# Side-chain swaps in a minibinder against a Mycobacterium kansasii glycolipid-binding family protein

The target is a glycolipid-binding family protein from Mycobacterium kansasii, or possibly one domain of it.

Target sequence: MAAATATNPAFGAYYDLQTDESGATKRFGLTVTLAERERQLAIARDEENMWLVTDHQGERRAAYNGALDVDLVFSPFFNALPIRRLGIHEKAESLALPMVYVNVPEMTVDAATVSYTSEGRLDAIKLRSPVADTSVTVDAEGFIVDYPGLAERI

Starting binder sequence: MSSRERRRELLRRIVEIAAAAGAPDVPSIPDKLRLRDGRVYVWRNRGPLPEDPEARAEIEALRRELRRVD

Predicted complex (target, then binder):
Amino acid sequence: MAAATATNPAFGAYYDLQTDESGATKRFGLTVTLAERERQLAIARDEENMWLVTDHQGERRAAYNGALDVDLVFSPFFNALPIRRLGIHEKAESLALPMVYVNVPEMTVDAATVSYTSEGRLDAIKLRSPVADTSVTVDAEGFIVDYPGLAERI
Amino acid sequence: MSSRERRRELLRRIVEIAAAAGAPDVPSIPDKLRLRDGRVYVWRNRGPLPEDPEARAEIEALRRELRRVD
Repeated sequence: MAAATATNPAFGAYYDLQTDESGATKRFGLTVTLAERERQLAIARDEENMWLVTDHQGERRAAYNGALDVDLVFSPFFNALPIRRLGIHEKAESLALPMVYVNVPEMTVDAATVSYTSEGRLDAIKLRSPVADTSVTVDAEGFIVDYPGLAERI
Repeated sequence: MSSRERRRELLRRIVEIAAAAGAPDVPSIPDKLRLRDGRVYVWRNRGPLPEDPEARAEIEALRRELRRVD
């Protein structure tokens, strides 16, 4: 019996991000590099809090359940967006937040929920996303220091 | 060579090593963030790596080079 050959290619990604004064995402640009090709994605939030998503197939506009943040799978940075904007690391609370959720290397953009549970400490912020159920450590400004299984700051 | 070309080259080499070692899903997302005020944060990627020690070492070396690319 031959094993199935799953060919999810390895990939690299590069992004740029701009937020407004509150820390809510305004623009997000992503380039994903595969062995054979490079793909680009652009996401922007307008004054009506609608999101315009532009990729190689065209453009679409959607609300993403009122999301204010983009979340990129596999990147340790993006959790800092809601953590910093909402002060999640500074108080005991539990939140379920809508996200403009970007999967790579597929470059699909989904409406998803990411949950945070904090005890007001830097070293045990629980997060649950479509792909993770873990605890992260942040610095005093809310940027990720340790994300088990994904990244550690050096 | 431009920073973009260098980054693409390094990523291709990582992809080739990972695929040859039977671990085609190795993500190589930039682990450096540069803020507008000049601060830089760097992370070491801890995602899955091939079980083969030699392939693992090659990928880690290439990731170190990738971190040096602007």

Every structure and outcome here is a computed prediction, with no laboratory measurement behind it.

## 1. R7->I/Y41->K

In terms of predicted binding, R7->I/Y41->K is an improvement over the starting design. In the binder's first helix, R7 only grazes target Y14, whereas isoleucine packs against the ring. On the third strand, K41 trades the tyrosine's hydrogen bond to target E141 for salt bridges with D139 and E141. It still lies against target F143 and R153, despite sharing the latter's positive charge.

Both the nonpolar contact and the charge pairing plausibly help, but this mutant cannot separate them. It becomes the parent sequence, the design on which later swaps are made.

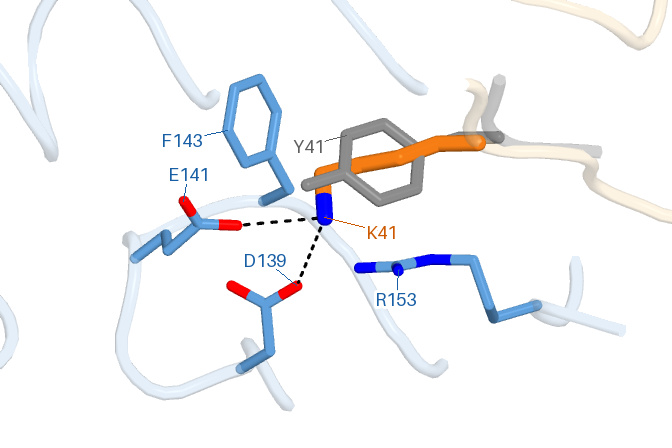
Y41->K beside target D139, E141, F143 and R153, with the old side chain in gray, the new one in orange and target residues in blue. The close-ups each come from a single predicted structure, whose polar contacts are dashed; the text follows the consensus of the predictions, so the two can differ.

## 2. G47->E

When it comes to G47->E, modelled binding stays about where it was. This binder loop position makes only glancing contact with target L150 as glycine, and with F74 and L150 as glutamate. The added carboxylate finds no charged partner, and a salt bridge appearing elsewhere, between binder R4 and target D16, brings no net benefit. The parent sequence is unchanged.

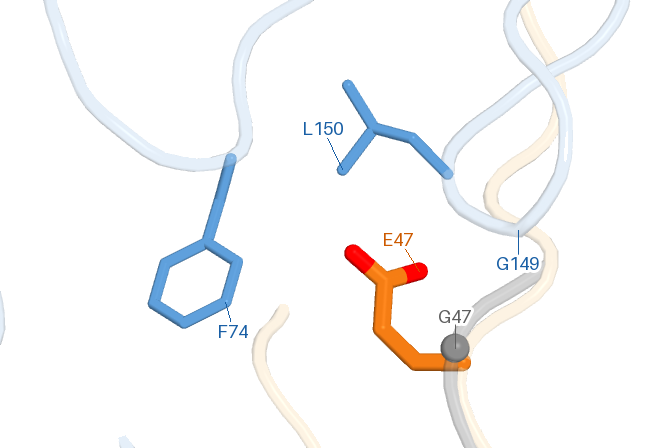
G47->E with target F74, G149 and L150.

## 3. L11->R

Checked in silico, L11->R looks like a major downgrade. In the parent sequence, L11 extends from the first helix onto target G12 and A13, small residues that leave their strand open to close packing. The mutant cannot be placed on the target with confidence. A long, charged side chain probably fits this tight, nonpolar spot poorly, and L11 is retained.

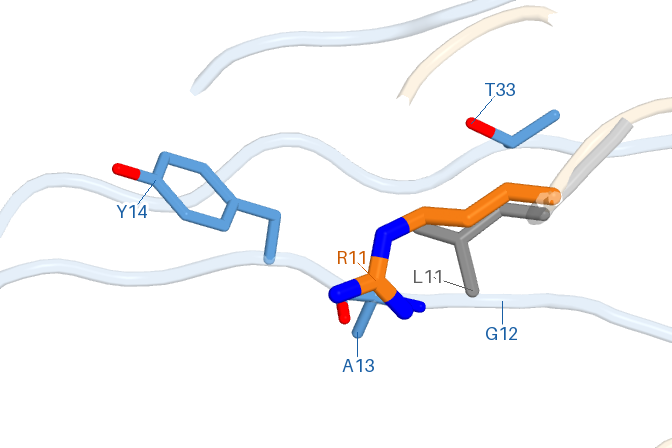
L11->R, laid onto the earlier design's pose, with target G12, A13, Y14 and T33.

## 4. R46->L

With R46->L, predicted binding improves. R46, in the loop after the binder's third strand, forms salt bridges with target D146 and E152. Leucine gives these up, but keeps the backbone hydrogen bond to target L150 and the packing on L150, A151 and E152, and adds contact with G149.

Exposed salt bridges often contribute little because water competes for both partners, so a compact nonpolar cover may serve this stretch better. The swap joins the parent sequence.

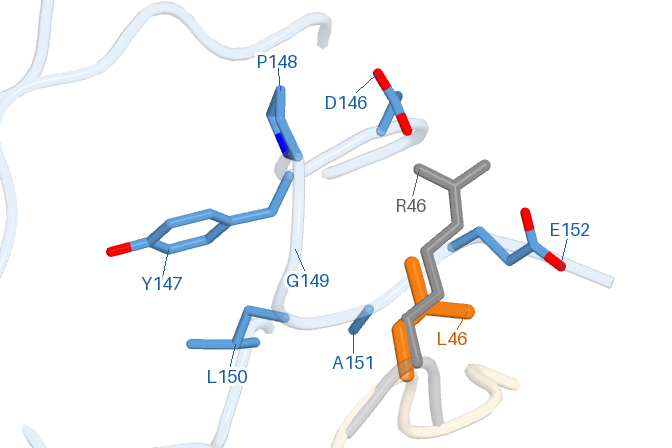
R46->L alongside the target segment from D146 to E152.

## 5. A18->S

With A18->S in place, computed binding is much weaker than for the parent sequence. Both alanine and serine at this first-helix position only brush target A10, and the contacts do not explain the loss. Serine is more polar and less favorable in a helix, so the cost may lie in the binder's own fold. The swap is dropped.

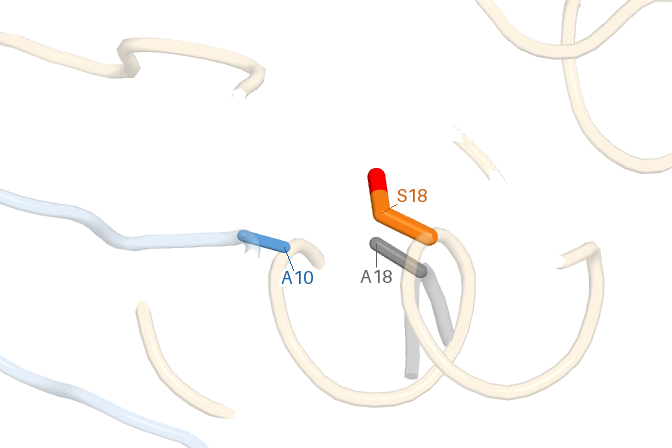
A18->S near target A10.

## 6. L33->Y

The L33->Y swap is predicted to be neutral for binding. On the binder's second strand, leucine and tyrosine both rest against target F77 and F143. Binder L35 and W43 pick up some packing nearby, without an overall gain. The aromatic patch appears to accept either side chain, and the parent sequence keeps L33.

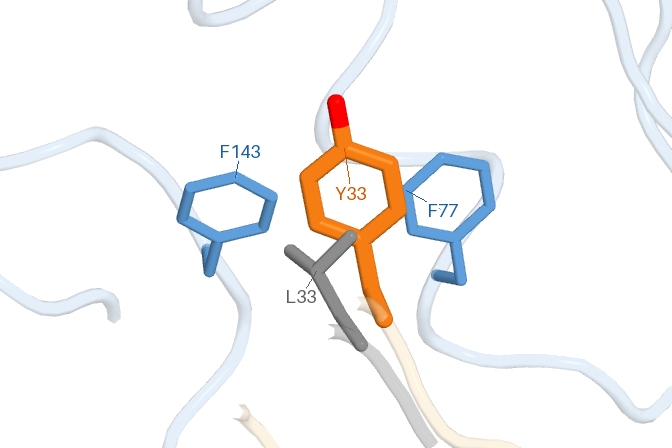
L33->Y against target F77 and F143.

## 7. W43->K

In terms of predicted binding, W43->K is a large step backward from the parent sequence. W43, on the binder's third strand, packs against target P76, F143, I144 and R153 and hydrogen-bonds to the I144 backbone. With lysine, no reliable arrangement of the complex emerges.

The indole offers both a broad nonpolar face and a fixed hydrogen-bond donor, which a flexible, charged chain is unlikely to replace. W43 stays.

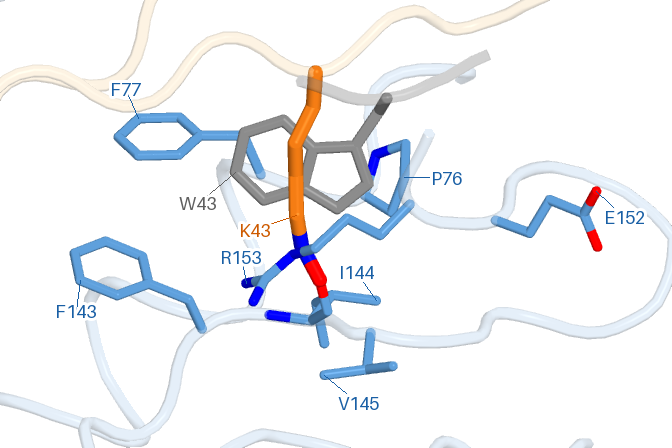
W43->K among target P76, F77, F143, I144 and R153.

## 8. A19->P

As for A19->P, modelled binding gets much worse. A19, in the binder's first helix, lies just within reach of target A35, and proline makes no consistent target contact. The larger changes occur further along the binder: S28 loses its backbone hydrogen bonds to target F11 and A13, and P27 leaves target F74.

Proline cannot donate a helical hydrogen bond, so it may distort the helix and displace the strand that follows. The swap is not kept.

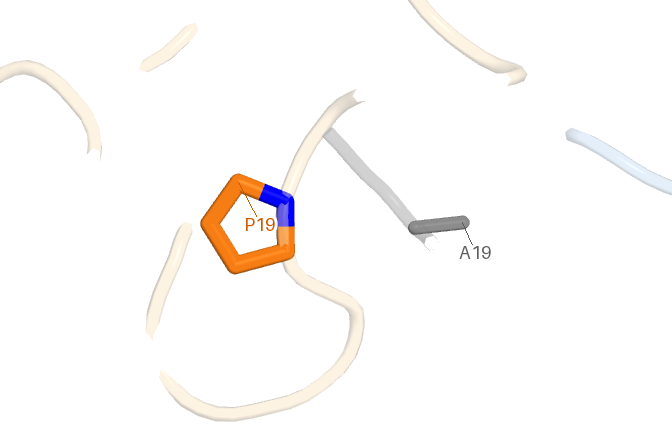
A19->P, with the old binder laid onto the new pose and no target residue close enough to be drawn.

## 9. P30->R

Evaluated in silico, P30->R looks like an upgrade. P30 sits in the loop after the binder's first strand and packs on target Y14. Arginine loses that contact but forms a backbone hydrogen bond with target A13, extending the pairing made by binder S28. Binder L35 also gains contact with target F143, and W43 with F77 and E152.

Restoring the backbone NH that proline lacks is a likely part of the benefit, although the side chain may also matter. R30 enters the parent sequence.

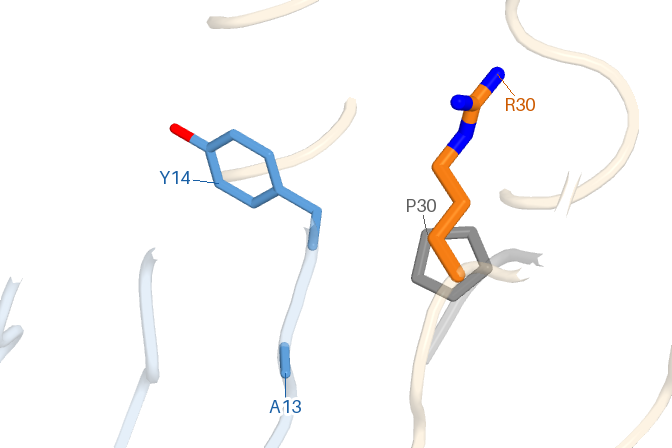
P30->R beside target A13 and Y14.

## 10. L35->F

With L35->F, predicted binding holds steady. This residue on the binder's second strand packs against target F143 both before and after the swap, and the ring reaches no new partner. As at position 33, leucine appears to supply enough nonpolar surface, and it remains in the parent sequence.

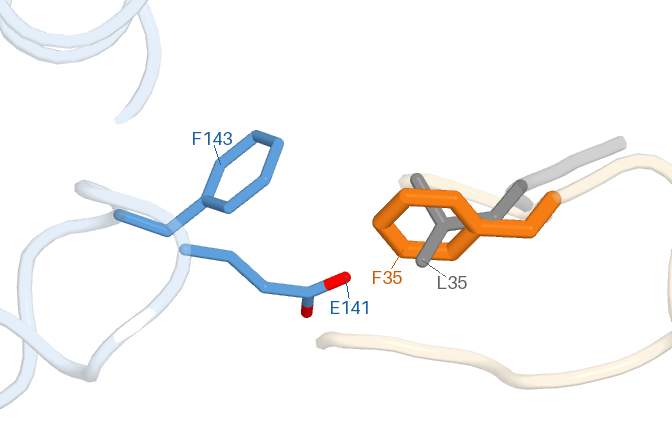
L35->F near target E141 and F143.

## 11. D31->L

With D31->L in place, binding is expected to be far weaker than for the parent sequence. D31, at the start of the binder's second strand, hydrogen-bonds to target Y15 and S75. Leucine cannot bond to their hydroxyl groups and packs on P76 instead, while binder W43 loses contact with target F143.

This site seems to need a polar partner, and nonpolar contact with P76 does not compensate. D31 is retained.

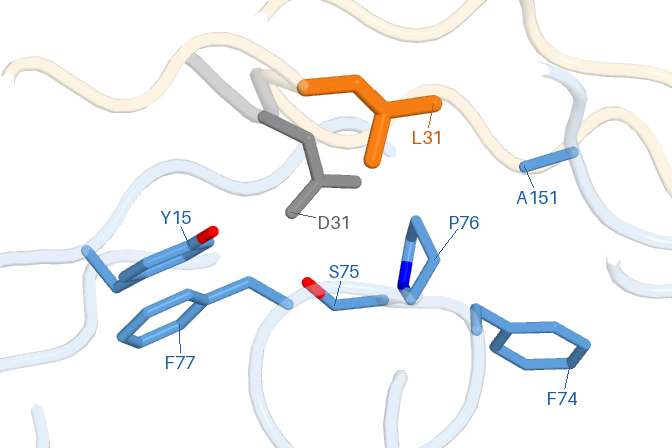
D31->L with target Y15, F74, S75, P76 and F77.

## 12. V15->A/K41->Q

The V15->A/K41->Q pair sharply hurts predicted binding. V15, in the binder's first helix, fills a patch formed by target A10, F11, T33, L34 and A35, which the shorter alanine hardly reaches. On the third strand, Q41 still packs on target F143 and R153 but lacks the salt bridges to D139 and E141. Binder L33 and W43 also lose contact with F143.

Lost packing, lost charge pairing or both could be responsible. Neither swap is carried forward.

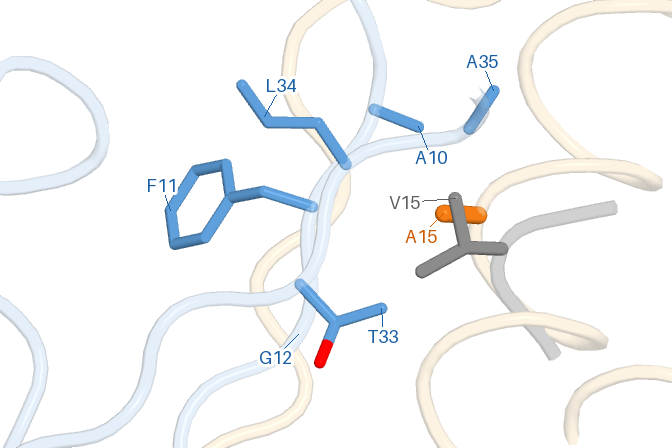
V15->A facing target A10, F11, T33, L34 and A35.

## 13. P27->I

In terms of predicted binding, P27->I is a large improvement over the parent sequence. On the binder's first strand, P27 packs on target F11, while isoleucine reaches both F11 and F74. The preceding loop also settles against the target, with new backbone hydrogen bonds from binder D25 to target N8 and from binder V26 to target F11.

Isoleucine is nonpolar, β-branched and well suited to strands, so it probably improves both the aromatic contact and the backbone alignment. It is added to the parent sequence.

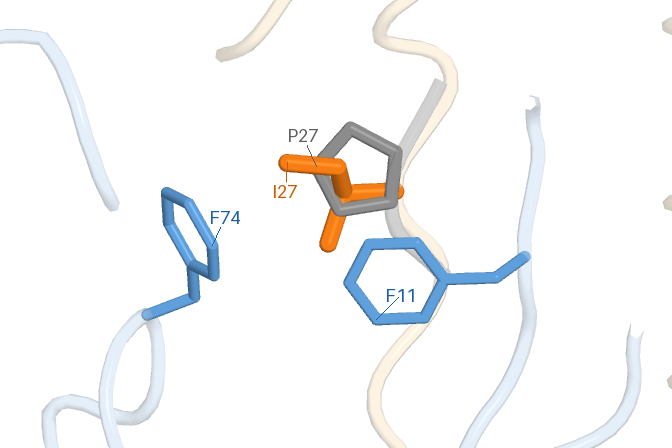
P27->I against target F11 and F74.

## 14. R44->L

When it comes to R44->L, computed binding gets far worse. R44, on the binder's third strand, forms a backbone hydrogen bond and a salt bridge with target E152 and packs against E152 and I154. Leucine keeps none of these, only skimming target L150, A151 and E152. Binder I29 and D31 also lose packing on the target's F74 to P76 loop.

The missing backbone bond suggests that the strand pairing has loosened, a change that goes beyond the loss of charge. The swap that helps at position 46 does not transfer here, and R44 stays.

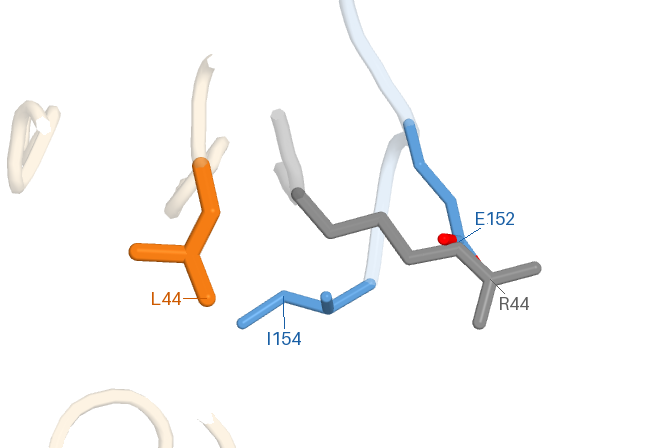
R44->L beside target E152 and I154.

## 15. R67->E

Checked in silico, R67->E looks like a wash. In the binder's second helix, both residues pack on target I154, presumably through their aliphatic portions, so the sign of the charge appears unimportant.

Binder R44 loses its salt bridge and packing with target E152 in this mutant at no evident cost, which suggests that the salt bridge alone does not explain the R44->L result. The parent sequence keeps R67.

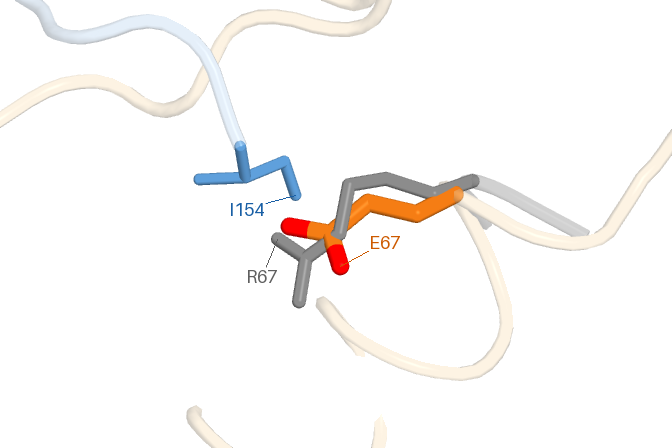
R67->E next to target I154.

## 16. R4->Y/D31->L

With R4->Y/D31->L, predicted binding weakens severely. In the parent sequence, R4 in the first helix packs on target Y14, while D31 hydrogen-bonds to target Y15 and S75 and rests against P76. The mutant has no dependable placement on the target, so its new contacts cannot be read.

D31->L is already very damaging alone in an earlier parent sequence and could account for the loss, leaving the effect of R4->Y unknown. Both swaps are discarded.

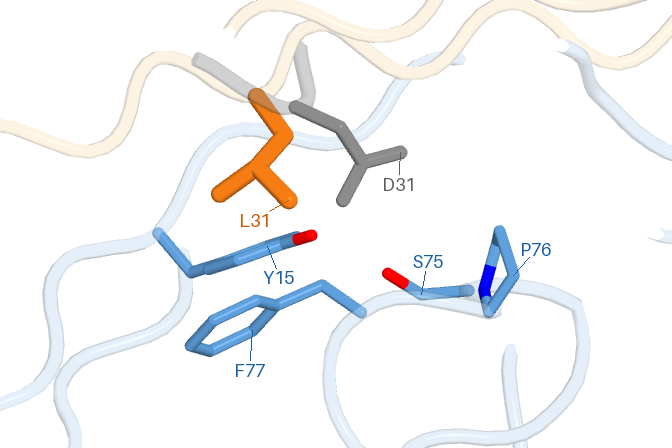
D31->L with target Y15, S75, P76 and F77.

## 17. D25->I/R30->N

With D25->I/R30->N in place, modelled binding is much weaker than for the parent sequence. These loop residues flank the binder's first strand. D25 packs on target T7 and hydrogen-bonds to the N8 backbone, whereas isoleucine only packs on N8 and F11. N30 contacts target Y14 and Y15 and bonds to the Y15 backbone, but lacks the bond that R30 makes to A13.

Binder S28 also loses its backbone bond to target F11, suggesting that the strand pairing frays. Neither swap can be singled out, and neither is kept.

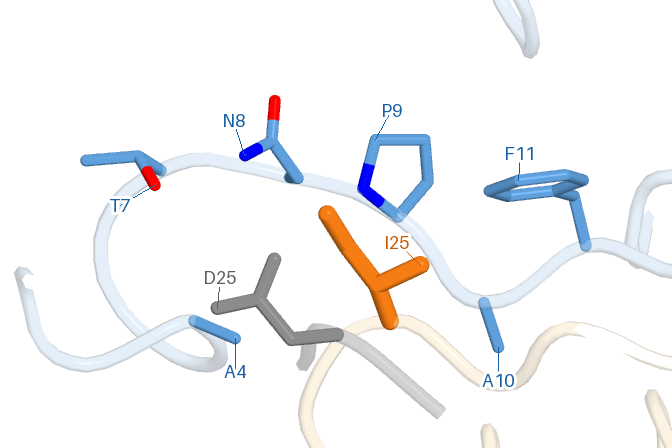
D25->I near target T7, N8, P9, A10 and F11.

## 18. R30->F

The R30->F swap is predicted to hurt binding. At this binder loop position, phenylalanine preserves the backbone hydrogen bond to target A13 and adds packing on Y14, so the contacts do not explain the decline. A free backbone NH is evidently not the only consideration, and the position may favor a flexible, polar side chain over a bulky ring. R30 is retained.

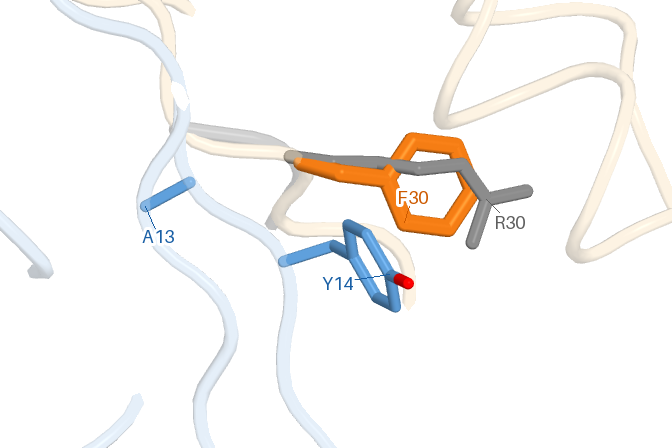
R30->F beside target A13 and Y14.

## Final design

The best design is the mutant from section 13, carrying R7->I/P27->I/P30->R/Y41->K/R46->L. It is predicted to bind far better than the starting design, and its interface is modelled with confidence.

Final binder sequence: MSSRERIRELLRRIVEIAAAAGAPDVISIRDKLRLRDGRVKVWRNLGPLPEDPEARAEIEALRRELRRVD

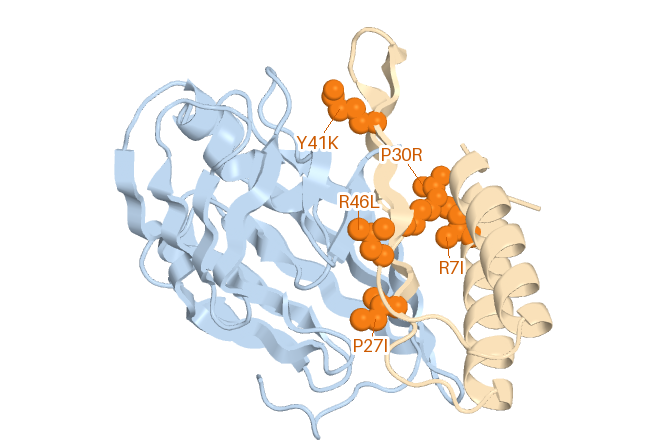
The whole final complex, with the target in pale blue, the binder in pale orange and the side chains that differ from the start as orange spheres.

## What the predictions favor

The predictions favor a binder that pairs its backbone with two target segments: N8 to A13 through binder residues 25 to 30, and L150 to I154 through residues 42 to 46. The first pairing does best with isoleucine at 27, against target F11 and F74, and arginine at 30. The second does best with arginine at 44 and leucine at 46.

Nonpolar side chains carry much of the remaining interface. Binder L11 covers target G12 and A13, and W43 lies against P76 and F143 while bonding to the I144 backbone. Leucine is sufficient at 33 and 35, on the target's F77 and F143 patch. Among polar contacts, binder D31 is favored opposite target Y15 and S75. Binder I7 on target Y14, V15 on the patch around F11, and K41 beside D139 and E141 also look suitable, although each is tested only in a paired swap.

The changes to avoid are positive charge at binder positions 11 and 43, leucine at 31 or 44, phenylalanine at 30, serine at 18 and proline at 19. Proline is also less favorable than its replacements at 27 and 30. Glutamate at 47 or 67 and aromatic rings at 33 or 35 offer no predicted gain.